Researcher: The target is an NAD(P)H-dependent oxidoreductase from Streptococcus salivarius.

Target sequence: MVLQFPIYWYQTPALMKQWFDVVFEYGWAYGSTGTALQGKEVMLVASFGAGQDDYTRNGRFHVTIEEILKPITTIQYLTVLTFLEPLIITGTLNMDQELLSNKVNKYLQII

Starting binder: SEADRRLAEAARELDEPNKDDGAYMVAIRALRKDGKKGPLIINLFYSDKHPTAESEIHLALERAALARQ

The predicted pose of the binder on its target:
Amino acid sequence: MVLQFPIYWYQTPALMKQWFDVVFEYGWAYGSTGTALQGKEVMLVASFGAGQDDYTRNGRFHVTIEEILKPITTIQYLTVLTFLEPLIITGTLNMDQELLSNKVNKYLQII
Amino acid sequence: SEADRRLAEAARELDEPNKDDGAYMVAIRALRKDGKKGPLIINLFYSDKHPTAESEIHLALERAALARQ
Repeated sequence: MVLQFPIYWYQTPALMKQWFDVVFEYGWAYGSTGTALQGKEVMLVASFGAGQDDYTRNGRFHVTIEEILKPITTIQYLTVLTFLEPLIITGTLNMDQELLSNKVNKYLQII
Repeated sequence: SEADRRLAEAARELDEPNKDDGAYMVAIRALRKDGKKGPLIINLFYSDKHPTAESEIHLALERAALARQ
């Protein structure tokens, strides 16, 4: 499965959180009988408005991309999902057509 | 898979109210690469009625994923 979304305010969009809350229910996604997601592979495709250097401990935001995504990847420890290496797209506020094309091509190679 | 159906159905149910919201919409779409055989994709973006740089990227990713090879 691929989950693809922009990062808004250093978090998922609210609708992504609502999707988790609705579908990841006790007795299906987790709990003693909740085995539906065990071993399911998940790749995150996350986009970030600012440049990669801003998302560093010494950068402008004092937080890494891994740290921002940690609340999402932590879900694997309860549901037994397998999170693959994510595709990260930074600098989206200043992205031109050539850069966009390159990101789309990389995305198609990985999915 | 049965899990994929449930994951996709939840996305569609959440997206339906957002289509009626007019000028500002966050869309959540469930699709498969190549329409049938690829992985399940859950894609979130702003509606194409109000495109942003972020919306353009996620729309381009969606269009590319649906293109036949």

Modeller: All structures and binding effects here are predicted from modelled interfaces, not measured.

Researcher: The first mutant is p.Arg6Trp+p.Asn18Val+p.Ile42Phe. Binder Arg6 salt-bridges target Glu25 and rests on Trp28, while binder Asn18 grazes target Leu15. Binder Ile42 pairs backbones with target Val2 and Gln4 and contacts Leu3 and Trp19. Do these swaps improve binding, or are they a liability?

Modeller: They're a large predicted liability, and no reliable pose emerges. Lost charge or added bulk could be responsible, but the swaps can't be separated.

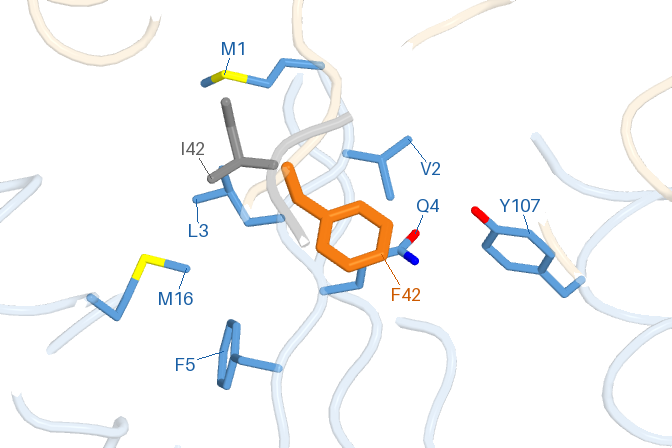
Binder p.Ile42Phe, overlaid on the earlier pose near target Leu3, Phe5 and Met16, with the old side chain gray, the new one orange and target residues blue. Here and below, any dashes link polar atoms that lie close in one sampled model; the discussion ignores those that don't recur across predictions.

Researcher: In p.Gly38Ser+p.Phe45Pro+p.Glu54Asn, only binder Glu54 starts with a steady contact, against target Pro6. What does this do to affinity?

Modeller: It raises predicted affinity, making this the running best. Binder Asn54 hydrogen-bonds to the backbone of target Ile7, Ser47 and Phe48, and to the Ser47 and Thr92 side chains. Binder Ser38 meets target Ile111, while Pro45 makes no steady contact. An amide both donates and accepts hydrogen bonds, which plausibly suits this polar site, though no swap is isolated.

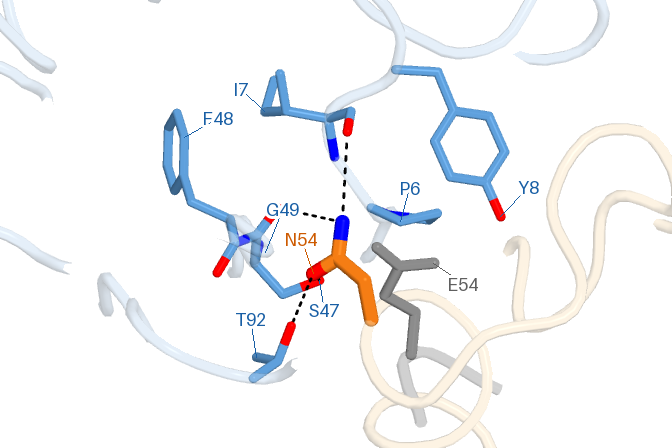
Binder p.Glu54Asn among target Ile7, Ser47, Phe48 and Thr92.

Researcher: Binder Ile41 lies against target Val2 and Gln4, and binder Ser55 against target Pro6. Is p.Ile41Met+p.Ser55Asn a stronger binder?

Modeller: No, it's predicted to be much weaker. Binder Met41 keeps target Val2 and reaches Tyr107 and Ile111, but leaves Gln4. Binder Asn55 only brushes target Pro6 and Tyr8. Branched isoleucine may support the binder's strand better than flexible methionine, though either swap could be costly.

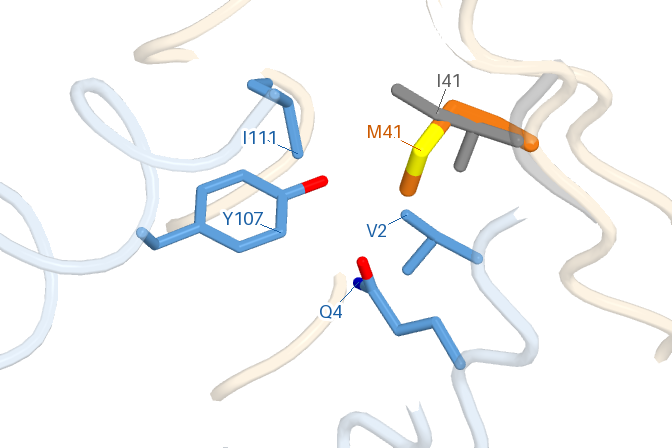
Binder p.Ile41Met with target Val2, Gln4, Tyr107 and Ile111.

Researcher: Binder Thr52 has no steady partner, and binder Leu61 touches target Val104 and Tyr107. Would p.Thr52Asp+p.Leu61Phe be preferred over the running best?

Modeller: Yes, it's predicted to bind better and becomes the running best. Binder Asp52 hydrogen-bonds to target Tyr8. Binder Phe61 keeps the leucine's partners and adds target Val45, Ile89 and Lys103. The ring probably fills this largely hydrophobic pocket more completely, but both swaps may contribute.

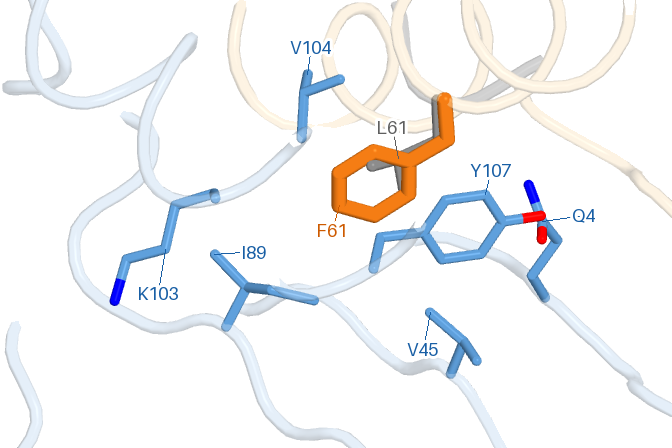
Binder p.Leu61Phe among target Val45, Ile89, Lys103, Val104 and Tyr107.

Researcher: Next is p.Leu44Gly+p.Asn54Asp+p.Phe61Leu. Binder Leu44 contacts target Pro13, Leu15 and Met16 and pairs backbones with Gln4; binder Asn54 and Phe61 sit as just described. I need at least the running best's binding. Does this clear that bar?

Modeller: No, it's predicted to fall short. Binder Gly44 keeps only the backbone pairing, and Leu61 retreats to target Val104 and Tyr107. Binder Asp54 still bonds to target Ser47 and Thr92 but loses the target backbone bonds, probably because a carboxylate can't donate to carbonyls. Any of these losses could matter.

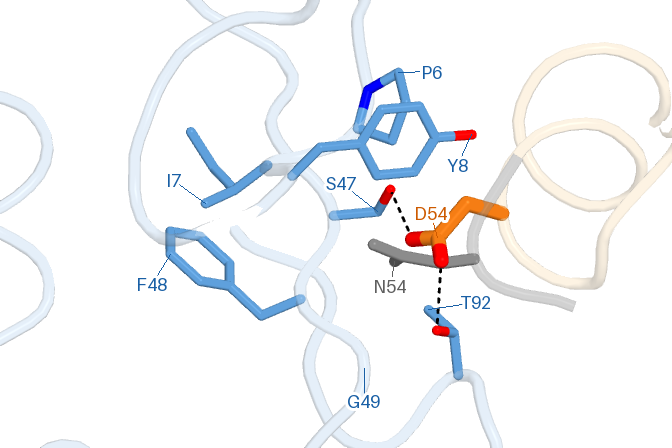
Binder p.Asn54Asp near target Pro6, Ser47, Phe48 and Thr92.

Researcher: Binder Pro17, in the first helix, has no steady target contact. Does p.Pro17Arg help or hurt?

Modeller: It improves predicted binding and is carried into the running best. Binder Arg17 only skims target Val22, which hardly explains the gain. Elsewhere, binder Asn18 settles on target Leu15, and binder Ser47 bonds to the backbone of target Ala14. Proline disrupts helical hydrogen bonding, so removing it may let the binder sit better.

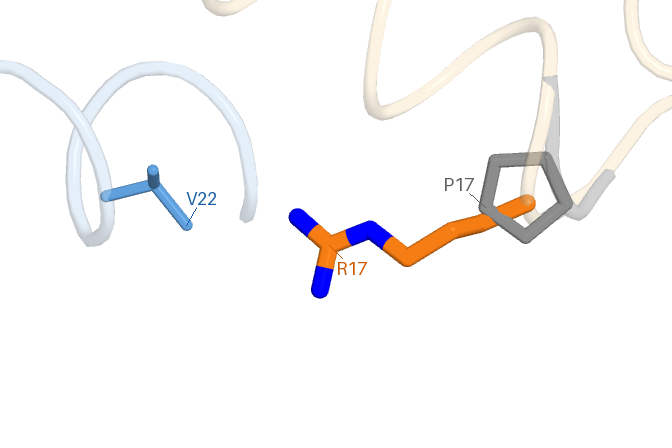
Binder p.Pro17Arg beside target Val22.

Researcher: Binder Asp4 salt-bridges target Lys40, and binder Pro45 grazes target Pro6 and Tyr8. What does p.Asp4Trp+p.Pro45Met do to affinity?

Modeller: It reduces predicted affinity. Binder Trp4 lies against target Met1 and Lys40, while binder Met45 finds no steady partner. The new packing may not repay the lost salt bridge, or the loop may miss proline's rigidity.

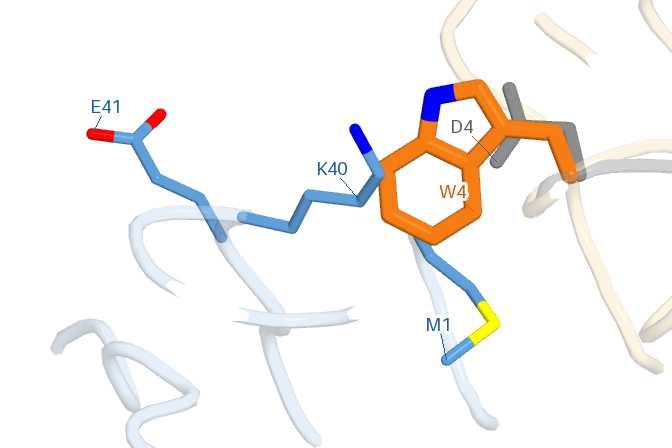
Binder p.Asp4Trp near target Met1, Lys40 and Glu41.

Researcher: Is p.Arg6Val+p.Met25Leu a stronger binder? Binder Arg6 engages target Glu25 and Trp28, and binder Met25 touches target Trp19.

Modeller: No, it's far weaker in the predictions. Binder Val6 keeps target Trp28 but can't pair with Glu25. Binder Leu25 keeps target Trp19 and adds Leu15. The lost salt bridge is a likely contributor, as is valine's poor fit in helices, though neither swap is isolated.

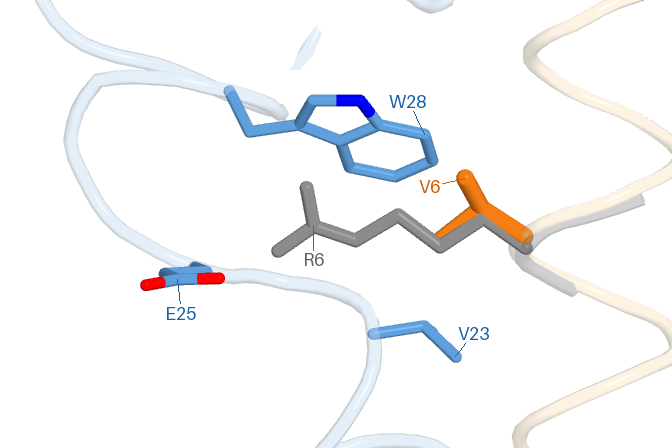
Binder p.Arg6Val near target Val23, Glu25 and Trp28.

Researcher: Binder Phe61 occupies the pocket lined by target Val45, Ile89, Lys103, Val104 and Tyr107. Would p.Phe61Gln be preferred over the running best?

Modeller: No, the running best is predicted to bind far better. Binder Gln61 loses the pocket and merely brushes target Gln4, and binder Ser47 loses its bonds to the target backbone. As a lone swap, it suggests the pocket needs a large nonpolar side chain.

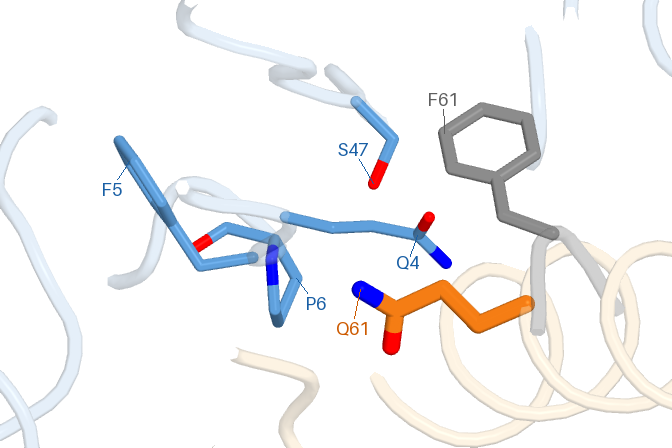
Binder p.Phe61Gln, with the old binder overlaid on the new pose, near target Gln4, Phe5, Pro6 and Ser47.

Researcher: Binder Leu40 pairs backbones with target Val2, which binder Ile41 also touches. Does p.Leu40Ile+p.Ile41Met at least match the running best?

Modeller: No, it's predicted to fall far short, with no dependable pose. Both mutants carrying binder Met41 fare badly, which casts suspicion on it, but each includes another swap.

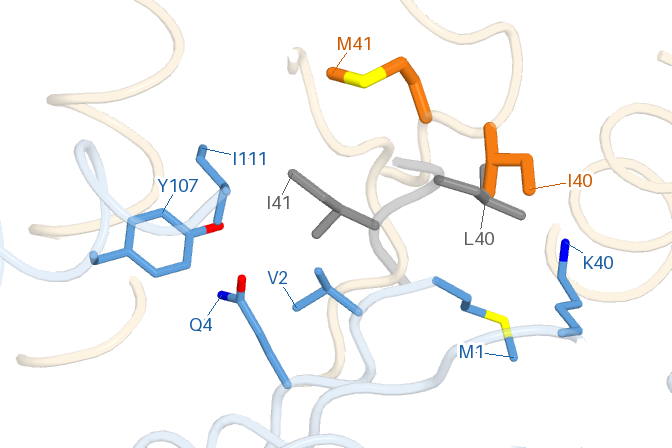
Binder p.Leu40Ile+p.Ile41Met, overlaid on the earlier pose near target Met1, Val2, Gln4 and Tyr107.

Researcher: Binder Leu7 nestles among target Met1, Trp19, Val23, Trp28 and Lys40. Binder Leu44 touches target Pro13, Leu15 and Met16, and binder Asn54 holds its hydrogen-bond network. Is p.Leu7Tyr+p.Leu44Phe+p.Asn54Gln an improvement or a liability?

Modeller: It's a large predicted liability. Binder Tyr7 gains target Leu37 but loses Trp28 and Lys40, and binder Asp4's salt bridge disappears. Binder Phe44 trades target Pro13 and Leu15 for Leu3, Phe5 and Trp19. Binder Gln54 loses target Thr92. The larger side chains may collectively push the binder out of place.

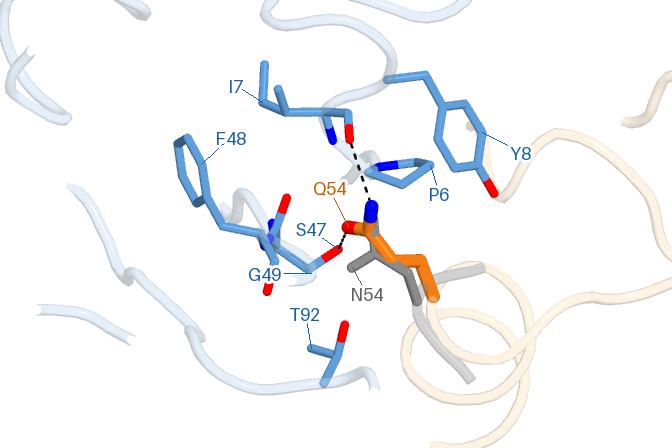
Binder p.Asn54Gln with target Ile7, Ser47, Phe48 and Thr92.

Researcher: Binder Asn43 sits on the strand, hydrogen-bonded to target Gln4. What does p.Asn43Ile do to affinity?

Modeller: It lowers predicted affinity. Binder Ile43 still touches target Gln4 but has no polar group to offer it. Binder His58 bonds to that glutamine instead, while binder Ser47 and Ser55 lose hydrogen bonds to the target. A polar partner seems preferable here.

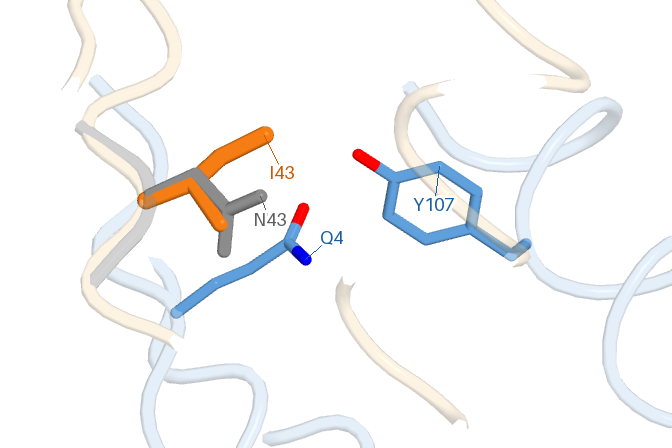
Binder p.Asn43Ile near target Gln4 and Tyr107.

Researcher: Binder Leu14 rests on target Gln18 and Trp19. Is p.Leu14Trp a stronger binder?

Modeller: No, it's expected to be much weaker. Binder Trp14 adds target Leu15 and Val22, but binder Leu7 loses target Val23 and its backbone hydrogen bond to Trp19. The bulky ring may wedge the helix away, so touching more residues needn't mean fitting better.

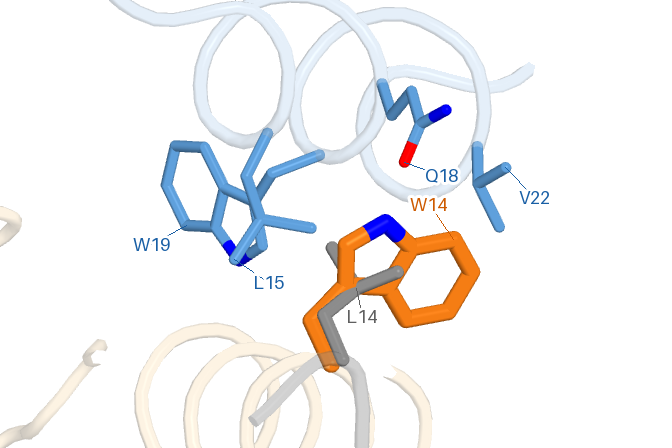
Binder p.Leu14Trp among target Leu15, Gln18, Trp19 and Val22.

Researcher: Binder Asn54 bonds to target Ile7, Ser47, Phe48 and Thr92. Would p.Asn54Gln alone be preferred over the running best?

Modeller: No, the predictions favor the running best. Binder Gln54 keeps bonds to target Ile7, Ser47 and Phe48, but loses Thr92 and its own backbone bond to target Ser47. The amide is unchanged, so the extra methylene probably spoils the geometry.

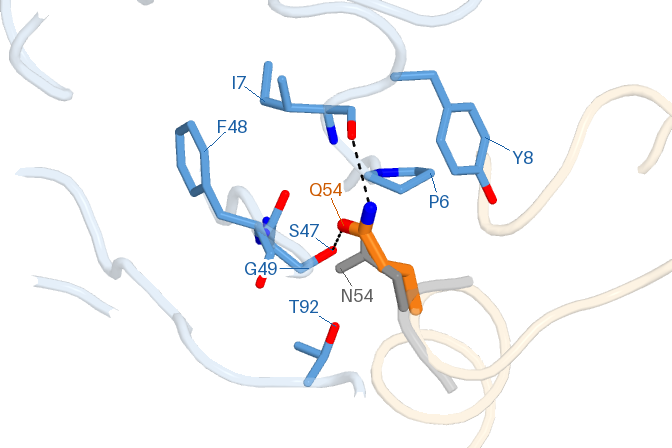
Binder p.Asn54Gln beside target Pro6, Ser47, Gly49 and Thr92.

Researcher: Binder Asp4 pairs with target Lys40, and binder Arg17 skims target Val22. Binder Asp52 bonds to target Tyr8 and touches Leu93. Does p.Asp4Pro+p.Arg17Tyr+p.Asp52Gly at least equal the running best?

Modeller: No, its predicted binding falls far short. Binder Pro4 and Gly52 have no steady contacts, and Tyr17 only grazes target Gln18. Losing both the salt bridge and the bond to target Tyr8 is a plausible cause, though their shares are unknown.

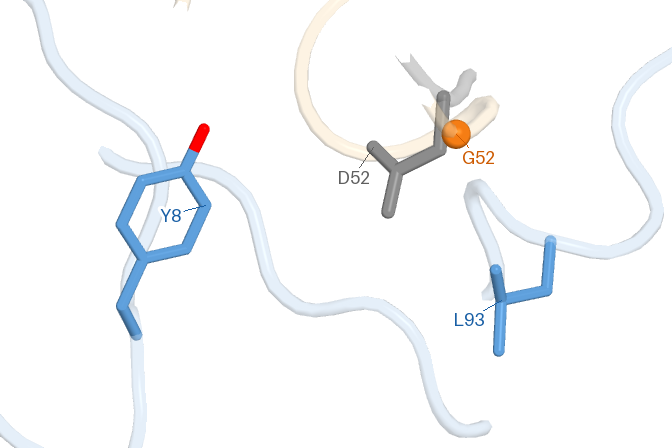
Binder p.Asp52Gly near target Tyr8 and Leu93.

Researcher: Binder Ala3 touches target Trp28, and binder Leu40 pairs backbones with target Val2. Does p.Ala3Trp+p.Leu40Thr improve binding, or is it a liability?

Modeller: It's a severe predicted liability, with no trustworthy pose. Tryptophan may not fit where alanine sat, or threonine may unsettle the approach to the strand; without a pose, neither can be confirmed.

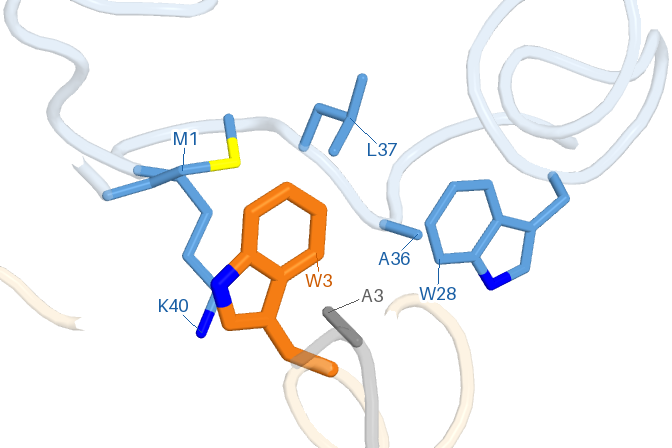
Binder p.Ala3Trp near target Met1, Trp28, Ala36, Leu37 and Lys40.

Researcher: Which design is best overall?

Modeller: It carries p.Pro17Arg+p.Gly38Ser+p.Phe45Pro+p.Thr52Asp+p.Glu54Asn+p.Leu61Phe. Its modelled interface is confident, and it's predicted to bind far better than the start.

Final binder: SEADRRLAEAARELDERNKDDGAYMVAIRALRKDGKKSPLIINLPYSDKHPDANSEIHLAFERAALARQ

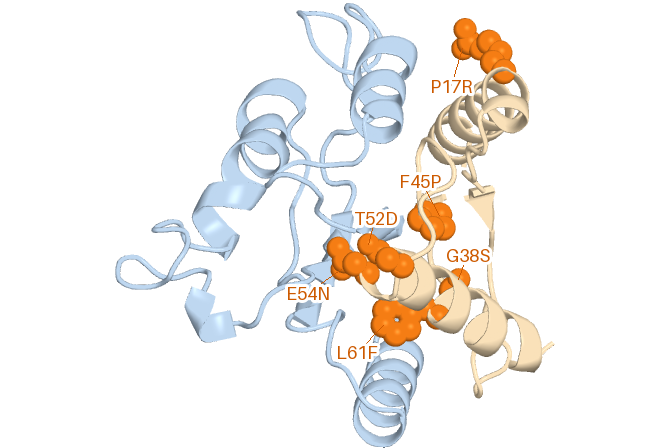
The final complex, with the target pale blue, the binder pale orange and side chains that differ from the start as orange spheres.

Researcher: What does this target want from a binder?

Modeller: The predictions favor backbone pairing with target Val2 and Gln4 through binder Leu40, Ile42 and Leu44, with polar Asn43 alongside. On the binder's second helix, they favor a short, neutral amide at 54 for the site around target Ser47 and Thr92, and phenylalanine at 61 for the hydrophobic pocket. Binder Asp52 adds a bond to target Tyr8.

On the first helix, they favor leucines at binder 7 and 14 against target Trp19, and arginine over proline at 17. Binder Asp4 and Arg6 complement target Lys40 and Glu25, although the evidence for them comes from combined swaps.

The clearest things to avoid, each from a lone swap, are tryptophan at binder 14, isoleucine at 43, and glutamine at 54 or 61. Changes at binder 40 and 41 also look risky, though they never appear alone.